# Mutating an antibody Fv against a Thermaceae PqqD family protein

Target, a PqqD family protein from Thermaceae: MYRAAKGLIETDLGEEMVLLNPLNSQMYSLNRTGRIVWQNLADPRRAEQELTRSYGLAPGQAEADIQRVLEQLLSRNLIEDV

Starting Fv, numbered sequentially along each chain: VH: QVQLQESGPGLVKPSETLSLTCTVSGGSESFNRGLWGWIRQPPGKGLEWIGSILRTPFTLYNPSLKSRVTISVDTSKNQFSLKMNSMTAADTAVYYCARERPTKVDDFFGQVEFFVAYWGQGTLVTVSS VL: QSALTQPPSVSGAPGQRVAISCTGSSANIGAGGSVHWYQQLPRTAPKLLIYGDDDRPSGVPDRFSGSQSGTSASLVITGLQPEDEADYFCQSFQRKNNHAVFGTGTKVTVL

Computed backbone of the complex, before any changes:
Amino acid sequence: MYRAAKGLIETDLGEEMVLLNPLNSQMYSLNRTGRIVWQNLADPRRAEQELTRSYGLAPGQAEADIQRVLEQLLSRNLIEDV
Amino acid sequence: QVQLQESGPGLVKPSETLSLTCTVSGGSESFNRGLWGWIRQPPGKGLEWIGSILRTPFTLYNPSLKSRVTISVDTSKNQFSLKMNSMTAADTAVYYCARERPTKVDDFFGQVEFFVAYWGQGTLVTVSS
Amino acid sequence: QSALTQPPSVSGAPGQRVAISCTGSSANIGAGGSVHWYQQLPRTAPKLLIYGDDDRPSGVPDRFSGSQSGTSASLVITGLQPEDEADYFCQSFQRKNNHAVFGTGTKVTVL
């Protein structure tokens, strides 16, 4: 279970979603896959279902991508394990 | 293609406030999804970034100018603006408005920076007594 | 704010190769900050030439190329043409806080 770190600014730039940390002004971009994971931080199984449906993926294929996105977000302190 | 046009006074007296507006037209991208910036160029010299706006009120400013600069957006008019207080002769420059875009990432997620995708035509602002 | 350092001028004959250096620091290019290049023709606004170190927008000829290594970047123009006579500026970011920083500019003269 994850949640967004407090105080992040989210904005939709069309093809990308950008996250801004206002304390240090650093910016990060999420592509469509990353955005689906971000929108489902509370329940990553919903992210897997959405990715599988949207891209026609084989069972288990989305799980590795989701885990990689989550690990990257954790390493940058953009999400918290709750 | 997106078009950006600066408007405002060409002459400002020392200590007064500069107010410029950029009107955005054309292109296929919505104004609401834009990143917007201001850059200036003293005559015969290089470029200096003034600031950028992600969305109101979230802006980035050049630290050397931050105390006297405000950038704002009016989405109902497809406009964004620059105010710069306490103008001096050193502020004489061509002022450009800009549409910025994030750098590309090859992965699902990555740190990004912005570059200027489209420049306005520029407007000369002279500060003179 | 510190500027990125560029040579004030470079020159070449038509058809030749010229290179423009852009020297930064460990705070910007050396920290992985991307480098962008702008061309400013005489009495005109700058326009995007190269972004993300080496990507060309649609309409920019492939004789313009960019690269980045260490704390520096380079713009190379091969097959130099008279219309390439312009000022060229690099840009990067202070990676820690996303503050944009421009180069000092280089005038290219076609002999």

All structures are computed, and every binding change reflects a model's prediction rather than a measurement.

## 1. VH F58N

F58N in CDR-H2: predicted binding down against the starting design, our first reference. VH Phe58 rests on target strand residues Ile9 and Leu20. Asn reaches both and adds a hydrogen bond to target Thr11, but this apparently cannot replace a large ring on nonpolar side chains. Phe stays.

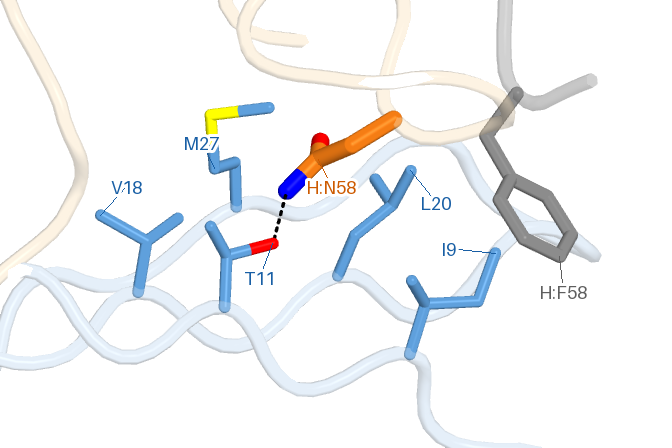
VH F58N near target Ile9, Thr11 and Leu20, with the old side chain gray, the new one orange and target residues blue. The close-ups each come from a single predicted structure, whose polar contacts are dashed; only those that persist from model to model count as bonds in the text.

## 2. VH Q111N

Note: Q111N in CDR-H3 is expected to leave the complex essentially unchanged. VH Gln111 lies against target Tyr28, which the shorter Asn only grazes. That contact may matter little, or a new hydrogen bond from VL Asn98 to the target Met27 backbone may compensate. The reference stands.

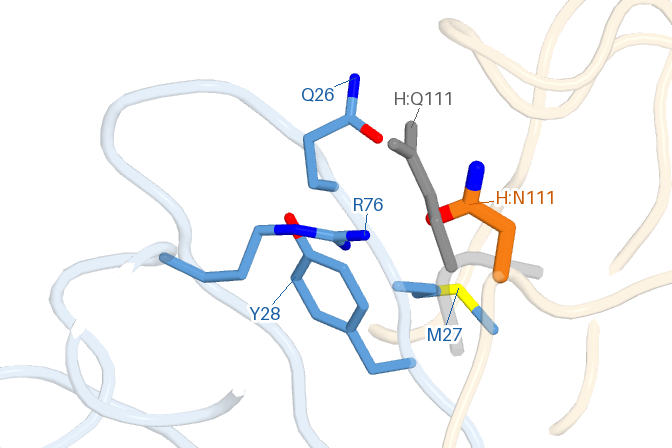
VH Q111N with target Gln26, Met27, Tyr28 and Arg76.

## 3. VH R33V, L54R, G110D and VL N98G

Relative to the reference, these mutations seem to strongly disfavor complex formation. The model cannot place this mutant reliably, so only the old contacts are known. VH Arg33 meets target Leu13, and VH Leu54 covers target Thr11 and Leu20. VH Gly110 and VL Asn98 hydrogen-bond to the backbone of target Ser29 and Ser25, respectively. New charges at close contacts could be costly, but no single cause is isolated. None is kept.

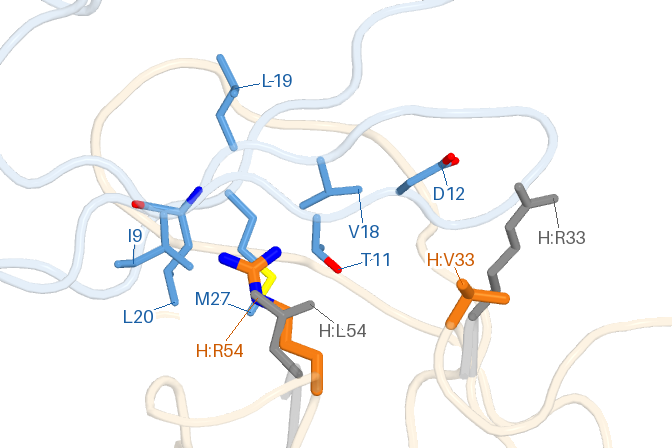
VH R33V and L54R, overlaid on the reference pose, near target Thr11, Asp12 and Leu20.

## 4. VH T103L

Following T103L in CDR-H3, the Fv is predicted to bind more strongly. VH Thr103 has no consistent target contact, and Leu only skims target Glu16 and Ser29. The gains lie elsewhere: VH Pro102 meets target Glu16, VH Val105 meets target Asn31, and VL Asn98 meets target Met27. Leu may therefore act by settling the loop. This mutant becomes the reference.

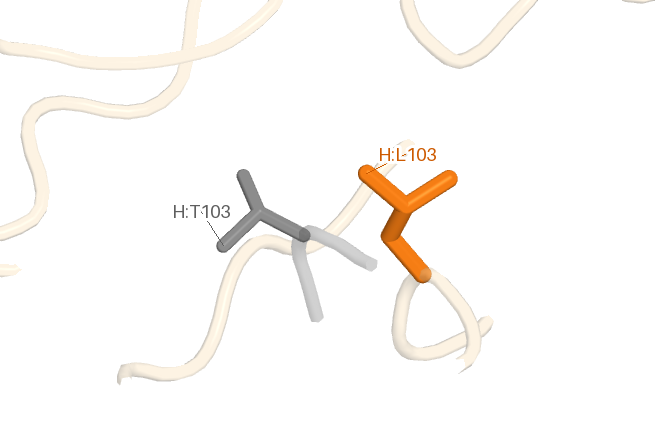
VH T103L, with no target residue near enough to draw.

## 5. VH L54V

L54V in CDR-H2 has little effect on modelled binding. VH Leu54 spans target Thr11, Val18 and Leu20, while the smaller Val reaches only Thr11. VH Phe58 trades target Ile9 for Met27, perhaps making up the difference. Leu stays.

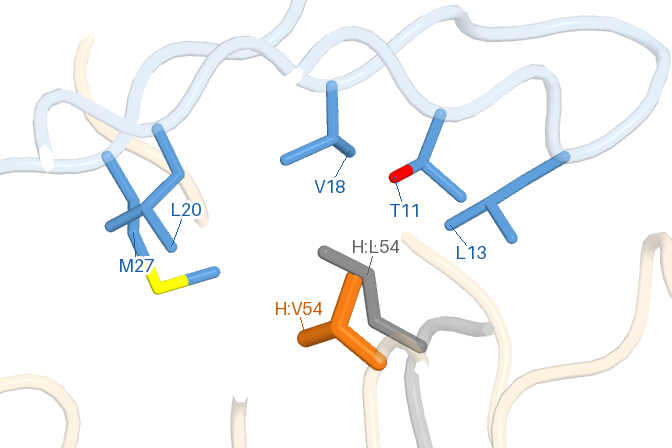
VH L54V with target Thr11, Val18, Leu20 and Met27.

## 6. VH G34N, D107T, F109L and VL F93W

I'd call this set a loser for predicted binding. In CDR-H3, VH Thr107 gives up Asp's salt bridge with target Arg68 for a backbone hydrogen bond to target Asn31. VH Leu109 stays in Phe's pocket but loses target Val69 and Arg76 while gaining Leu78. VL Trp93 drops Phe's contact with target Met27. VH Asn34, like Gly, hardly reaches target Leu13, and VH Arg33 and Leu35 now lose that residue. The cost may be spread across these sites. The reference stands.

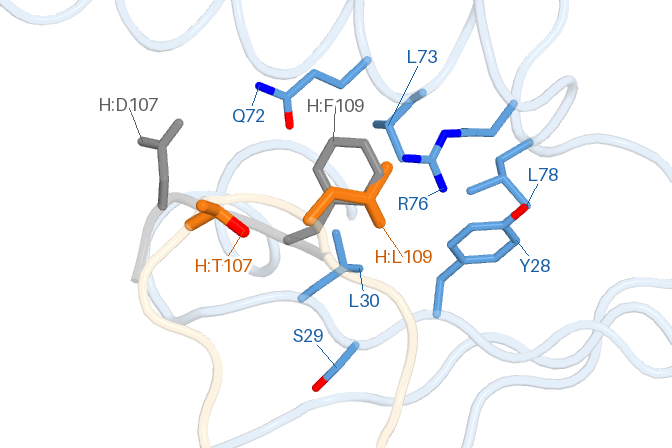
VH F109L and D107T with target Tyr28, Leu30, Gln72, Leu73 and Arg76.

## 7. VH F108G and Q111K

F108G with Q111K in CDR-H3: predicted binding flat. VH Gly108 sheds the ring's contacts with target Thr33, Gly34, Val37, Asp65 and Val69, but keeps the backbone hydrogen bond to target Asn31. VH Lys111 loosens the contact with target Tyr28, and the salt bridge from VH Asp107 to target Arg68 disappears. Both ring and bridge look dispensable here. Neither mutation is kept.

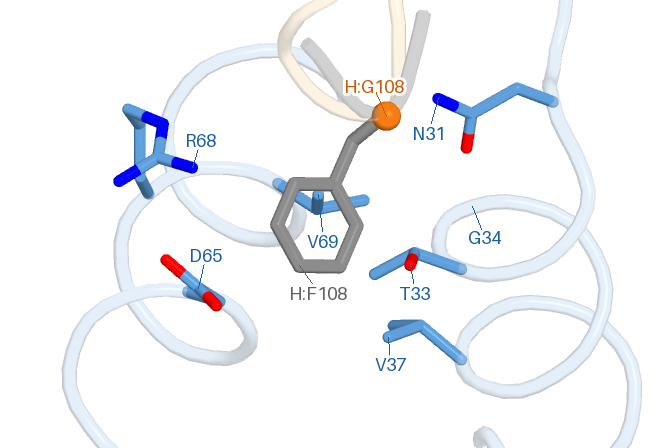
VH F108G with target Asn31, Thr33, Asp65 and Val69.

## 8. VH V105P and F109I

Note: V105P with F109I in CDR-H3 is expected to strengthen the complex. VH Pro105 keeps Val's contacts with target Ser29 and Asn31, though not its backbone hydrogen bond. VH Ile109 occupies the pocket between target strand residues Tyr28 and Leu30 and helix residues Gln72, Leu73 and Arg76. It loses target Val69 but gains a backbone hydrogen bond to Gln72, to which VH Asp107 now also bonds. Proline and β-branched Ile both restrict the backbone and may hold the loop in a useful shape. The pair enters the reference, with credit unresolved.

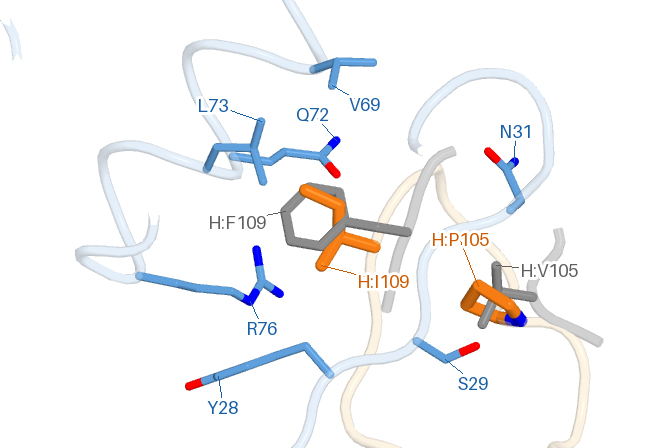
VH F109I and V105P with target Tyr28, Ser29, Asn31, Gln72 and Leu73.

## 9. VH L60D, D107S, F108I and V112H

Relative to the reference, this combination seems to disfavor complex formation by a wide margin. In CDR-H2, VH Asp60 loses Leu's hydrophobic contact with target Met27. VH Ser107 gives up target Arg68 and Gln72, and VH Ile108 keeps only Val69 and the Asn31 backbone bond. VH His112 adds contacts, including a hydrogen bond to target Ser29, but VH Ile109 loses target Leu73 and its Gln72 bond. A charge beside Met27 and a looser pocket are plausible causes. All are dropped.

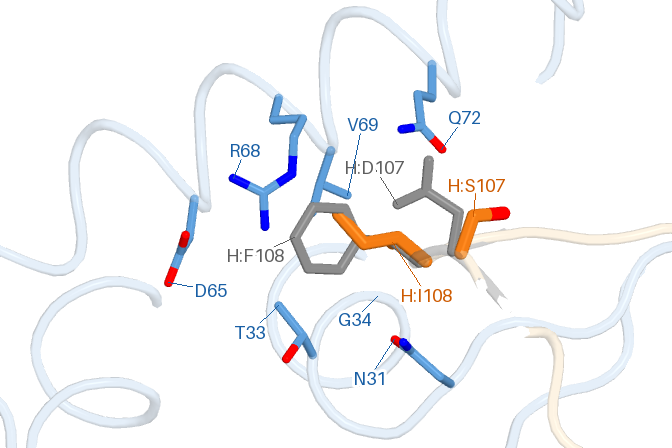
VH F108I and D107S with target Asn31, Arg68, Val69 and Gln72.

## 10. VH L60T and F108M

Following L60T and F108M, the Fv is predicted to bind much more weakly. VH Met108 preserves most of Phe's contacts, whereas the small, polar VH Thr60 no longer holds target Met27. Since even Gly was tolerated at 108, position 60 is the likelier cause. It is not isolated, however, and VH Ile109 also loses its bond to target Gln72. The reference stands.

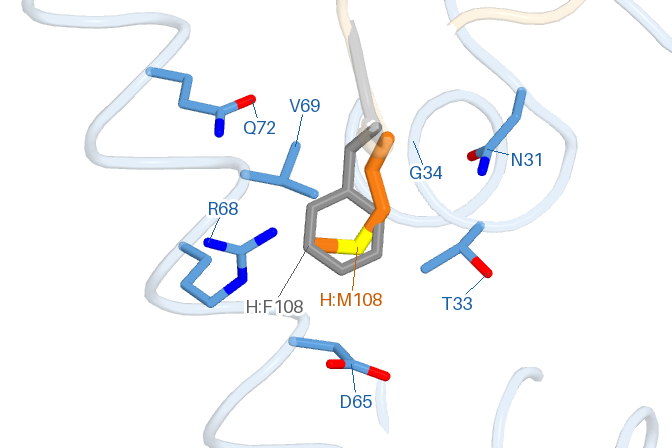
VH F108M with target Asn31, Thr33, Asp65, Arg68 and Val69.

## 11. VL K96S

K96S in CDR-L3 has no clear effect on computed binding. VL Lys96 bonded to target Gln26 through its backbone in the starting design, but neither Lys nor Ser makes a lasting contact here. The side chain appears unimportant, and Lys stays.

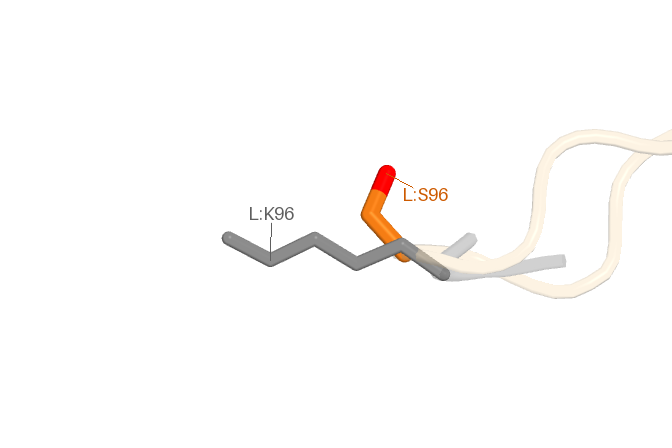
VL K96S, with no target residue within drawing range.

## 12. VH L54F

I'd call L54F neutral for predicted binding. In this reference, VH Leu54 only brushes target Thr11, Val18 and Met27, and Phe sits firmly against them. However, VH Phe58 loses target Ile9, and VH Arg55 loses its bond to the target Glu10 backbone. The changes may cancel. Leu stays.

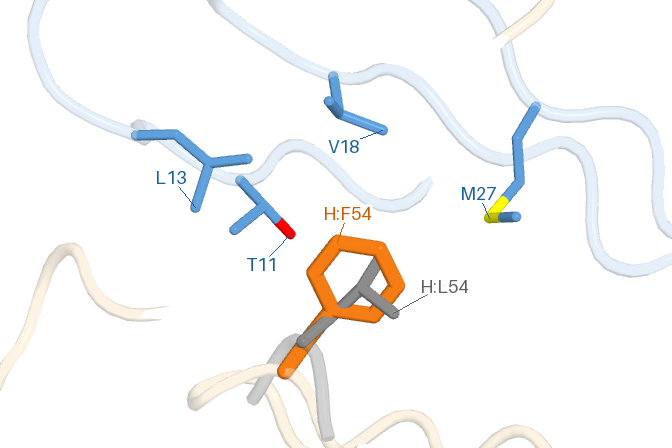
VH L54F with target Thr11, Val18 and Met27.

## 13. VH D107Q and F108T

D107Q with F108T: predicted binding sharply down. VH Gln107 exchanges target Arg68 and Gln72 for a backbone bond to Asn31, and VH Thr108 covers less surface than Phe. Farther along, VH Ile109 loses its bond to target Gln72 and VH Val112 its backbone pairing with target Met27. Because losing the salt bridge and ring was tolerated earlier, I suspect a displaced loop. Both are dropped.

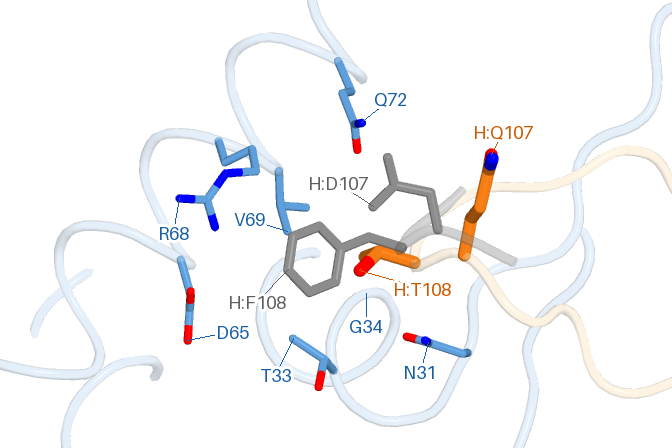
VH F108T and D107Q with target Asn31, Thr33, Arg68, Val69 and Gln72.

## 14. VH L54F and F114D

Note: L54F with F114D is expected to weaken the complex greatly. VH Phe54 makes the same contacts as when it was neutral alone, which points to F114D in CDR-H3. VH Phe114 lies against target Met27, and Asp leaves it, probably because a carboxylate suits this nonpolar spot poorly. The salt bridge from VH Arg33 to target Asp12 also goes. The reference stands.

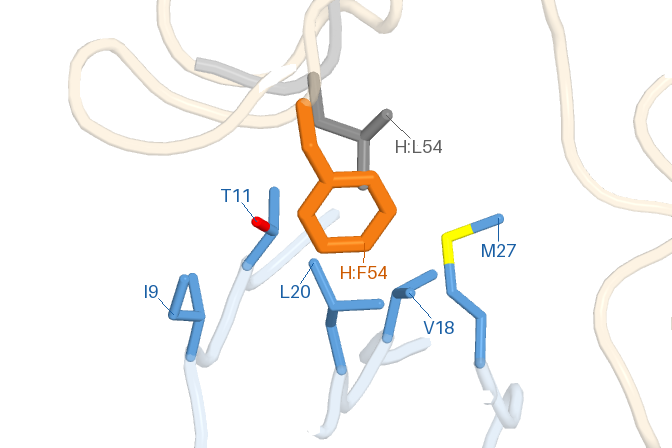
VH L54F with target Thr11, Val18, Leu20 and Met27.

## 15. VH R55K, P105N, G110R and Q111A

Relative to the reference, these mutations seem to disfavor complex formation. In CDR-H2, VH Lys55 shifts from Arg's partners, target Ile9 and Glu10, to Thr11. VH Asn105 replaces Pro's packing with hydrogen bonds to target Glu16 and Ser29. VH Arg110 keeps the backbone bond to target Ser29, and VH Ala111 still meets target Tyr28. These contacts do not explain the decline well, though VH Arg33 loses target Asp12 and Leu13. None is kept.

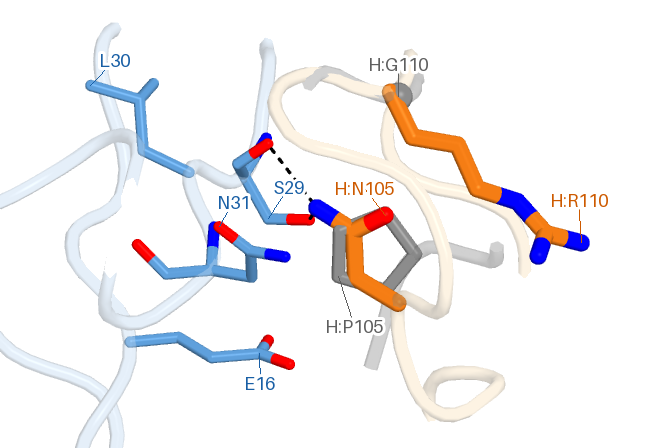
VH P105N and G110R with target Glu16, Ser29, Leu30 and Asn31.

## 16. VH L60F, F108G, E113D and VL R95Q

Following these mutations, the Fv is predicted to bind more strongly. VH Phe60 extends Leu's contact with target Met27 to Leu20. VH Gly108 again keeps only the backbone bond to target Asn31, and VH Pro105 gains one to the same residue. Neither Glu nor Asp at VH 113 engages the target, and VL Gln95 just reaches target Gln26, which Arg did not. Fuller coverage of the hydrophobic strand face by Phe60 is a plausible, unisolated explanation. This mutant becomes the reference.

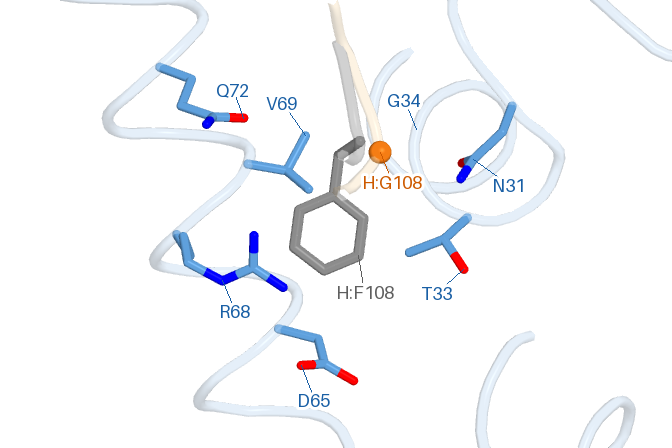
VH F108G with target Asn31, Thr33, Asp65, Arg68 and Val69.

## 17. VH G34S and P102V

G34S with P102V has little effect on predicted binding. In CDR-H1, VH Ser34 remains as marginal to target Leu13 as Gly. In CDR-H3, VH Val102 keeps Pro's contact with target Leu13 but loses Glu16, so a compact nonpolar residue seems sufficient beside this target loop. The reference stands.

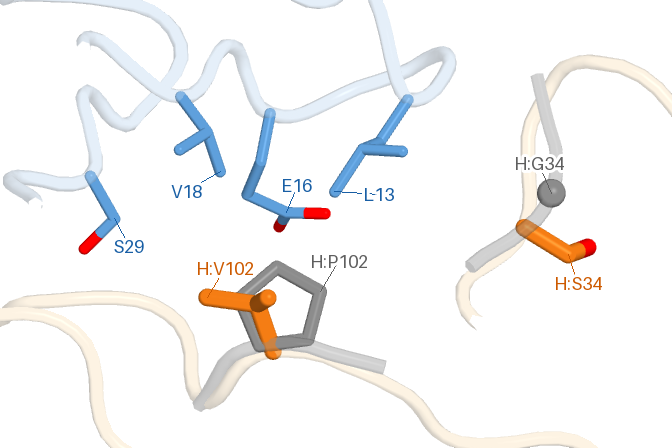
VH P102V and G34S with target Leu13 and Glu16.

## 18. VH Q111K and VL F93Y

I'd call Q111K with F93Y neutral for expected binding. VH Lys111 loses Gln's hydrogen bond to target Gln26 but still lies along Tyr28. VL Tyr93, like Phe, only grazes target Met27. Both positions appear peripheral, and neither mutation is kept.

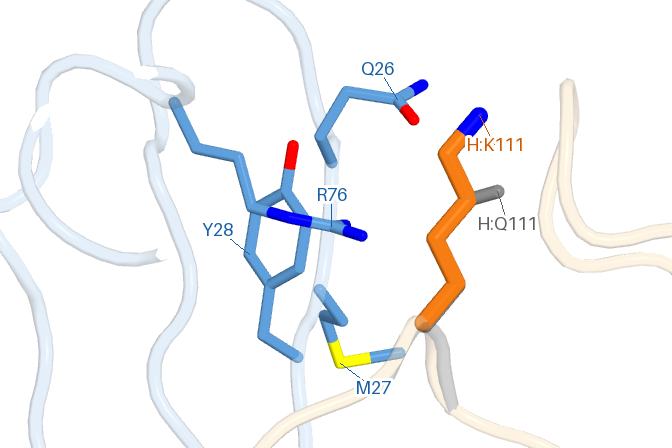
VH Q111K with target Gln26, Tyr28 and Arg76.

## Overall best design

Mutant 16 is the overall best, carrying VH L60F, T103L, V105P, F108G, F109I and E113D, plus VL R95Q. Its modelled interface is confident, and its predicted binding is far better than the starting design's.

Final Fv: VH: QVQLQESGPGLVKPSETLSLTCTVSGGSESFNRGLWGWIRQPPGKGLEWIGSILRTPFTFYNPSLKSRVTISVDTSKNQFSLKMNSMTAADTAVYYCARERPLKPDDGIGQVDFFVAYWGQGTLVTVSS VL: QSALTQPPSVSGAPGQRVAISCTGSSANIGAGGSVHWYQQLPRTAPKLLIYGDDDRPSGVPDRFSGSQSGTSASLVITGLQPEDEADYFCQSFQQKNNHAVFGTGTKVTVL

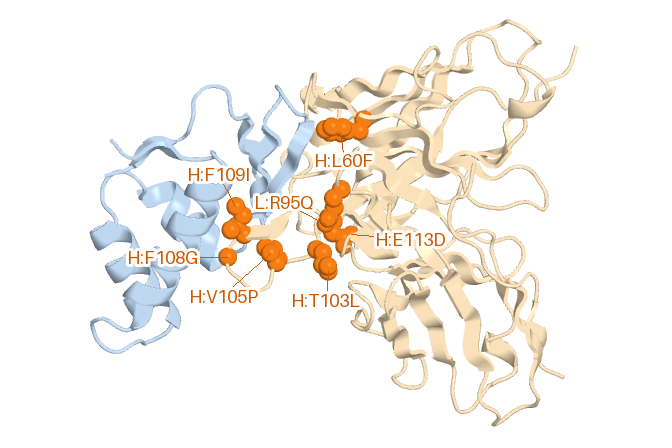
The final complex, with the target pale blue, the Fv pale orange and side chains that differ from the start as orange spheres.

## What this target wants

The predictions favor hydrophobic cover for the target's strand face at Ile9, Val18, Leu20 and especially Met27. Phe at VH 58, 60 and 114 provides it, with Val at VH 112, while VH 54 accepts Val, Leu or Phe.

They also favor a CDR-H3 whose backbone, at VH 108, 110 and 112, pairs with target Asn31, Ser29 and Met27. VH 109 suits a nonpolar side chain among target Tyr28, Leu30, Gln72 and Leu73, best seen as Ile alongside VH Pro105. VH Leu103 appears to help indirectly. VH 108 needs no side chain, and VH 111 and VL 96 tolerate the polar swaps tried.

The predictions argue against polar or charged replacements at VH 58 and 114 and, less directly, VH 60. Every mutant replacing VH Asp107 or Gly110 also fares worse, though always with other mutations present. Extra hydrogen bonds are a poor guide on their own, and seem not to repay lost hydrophobic cover.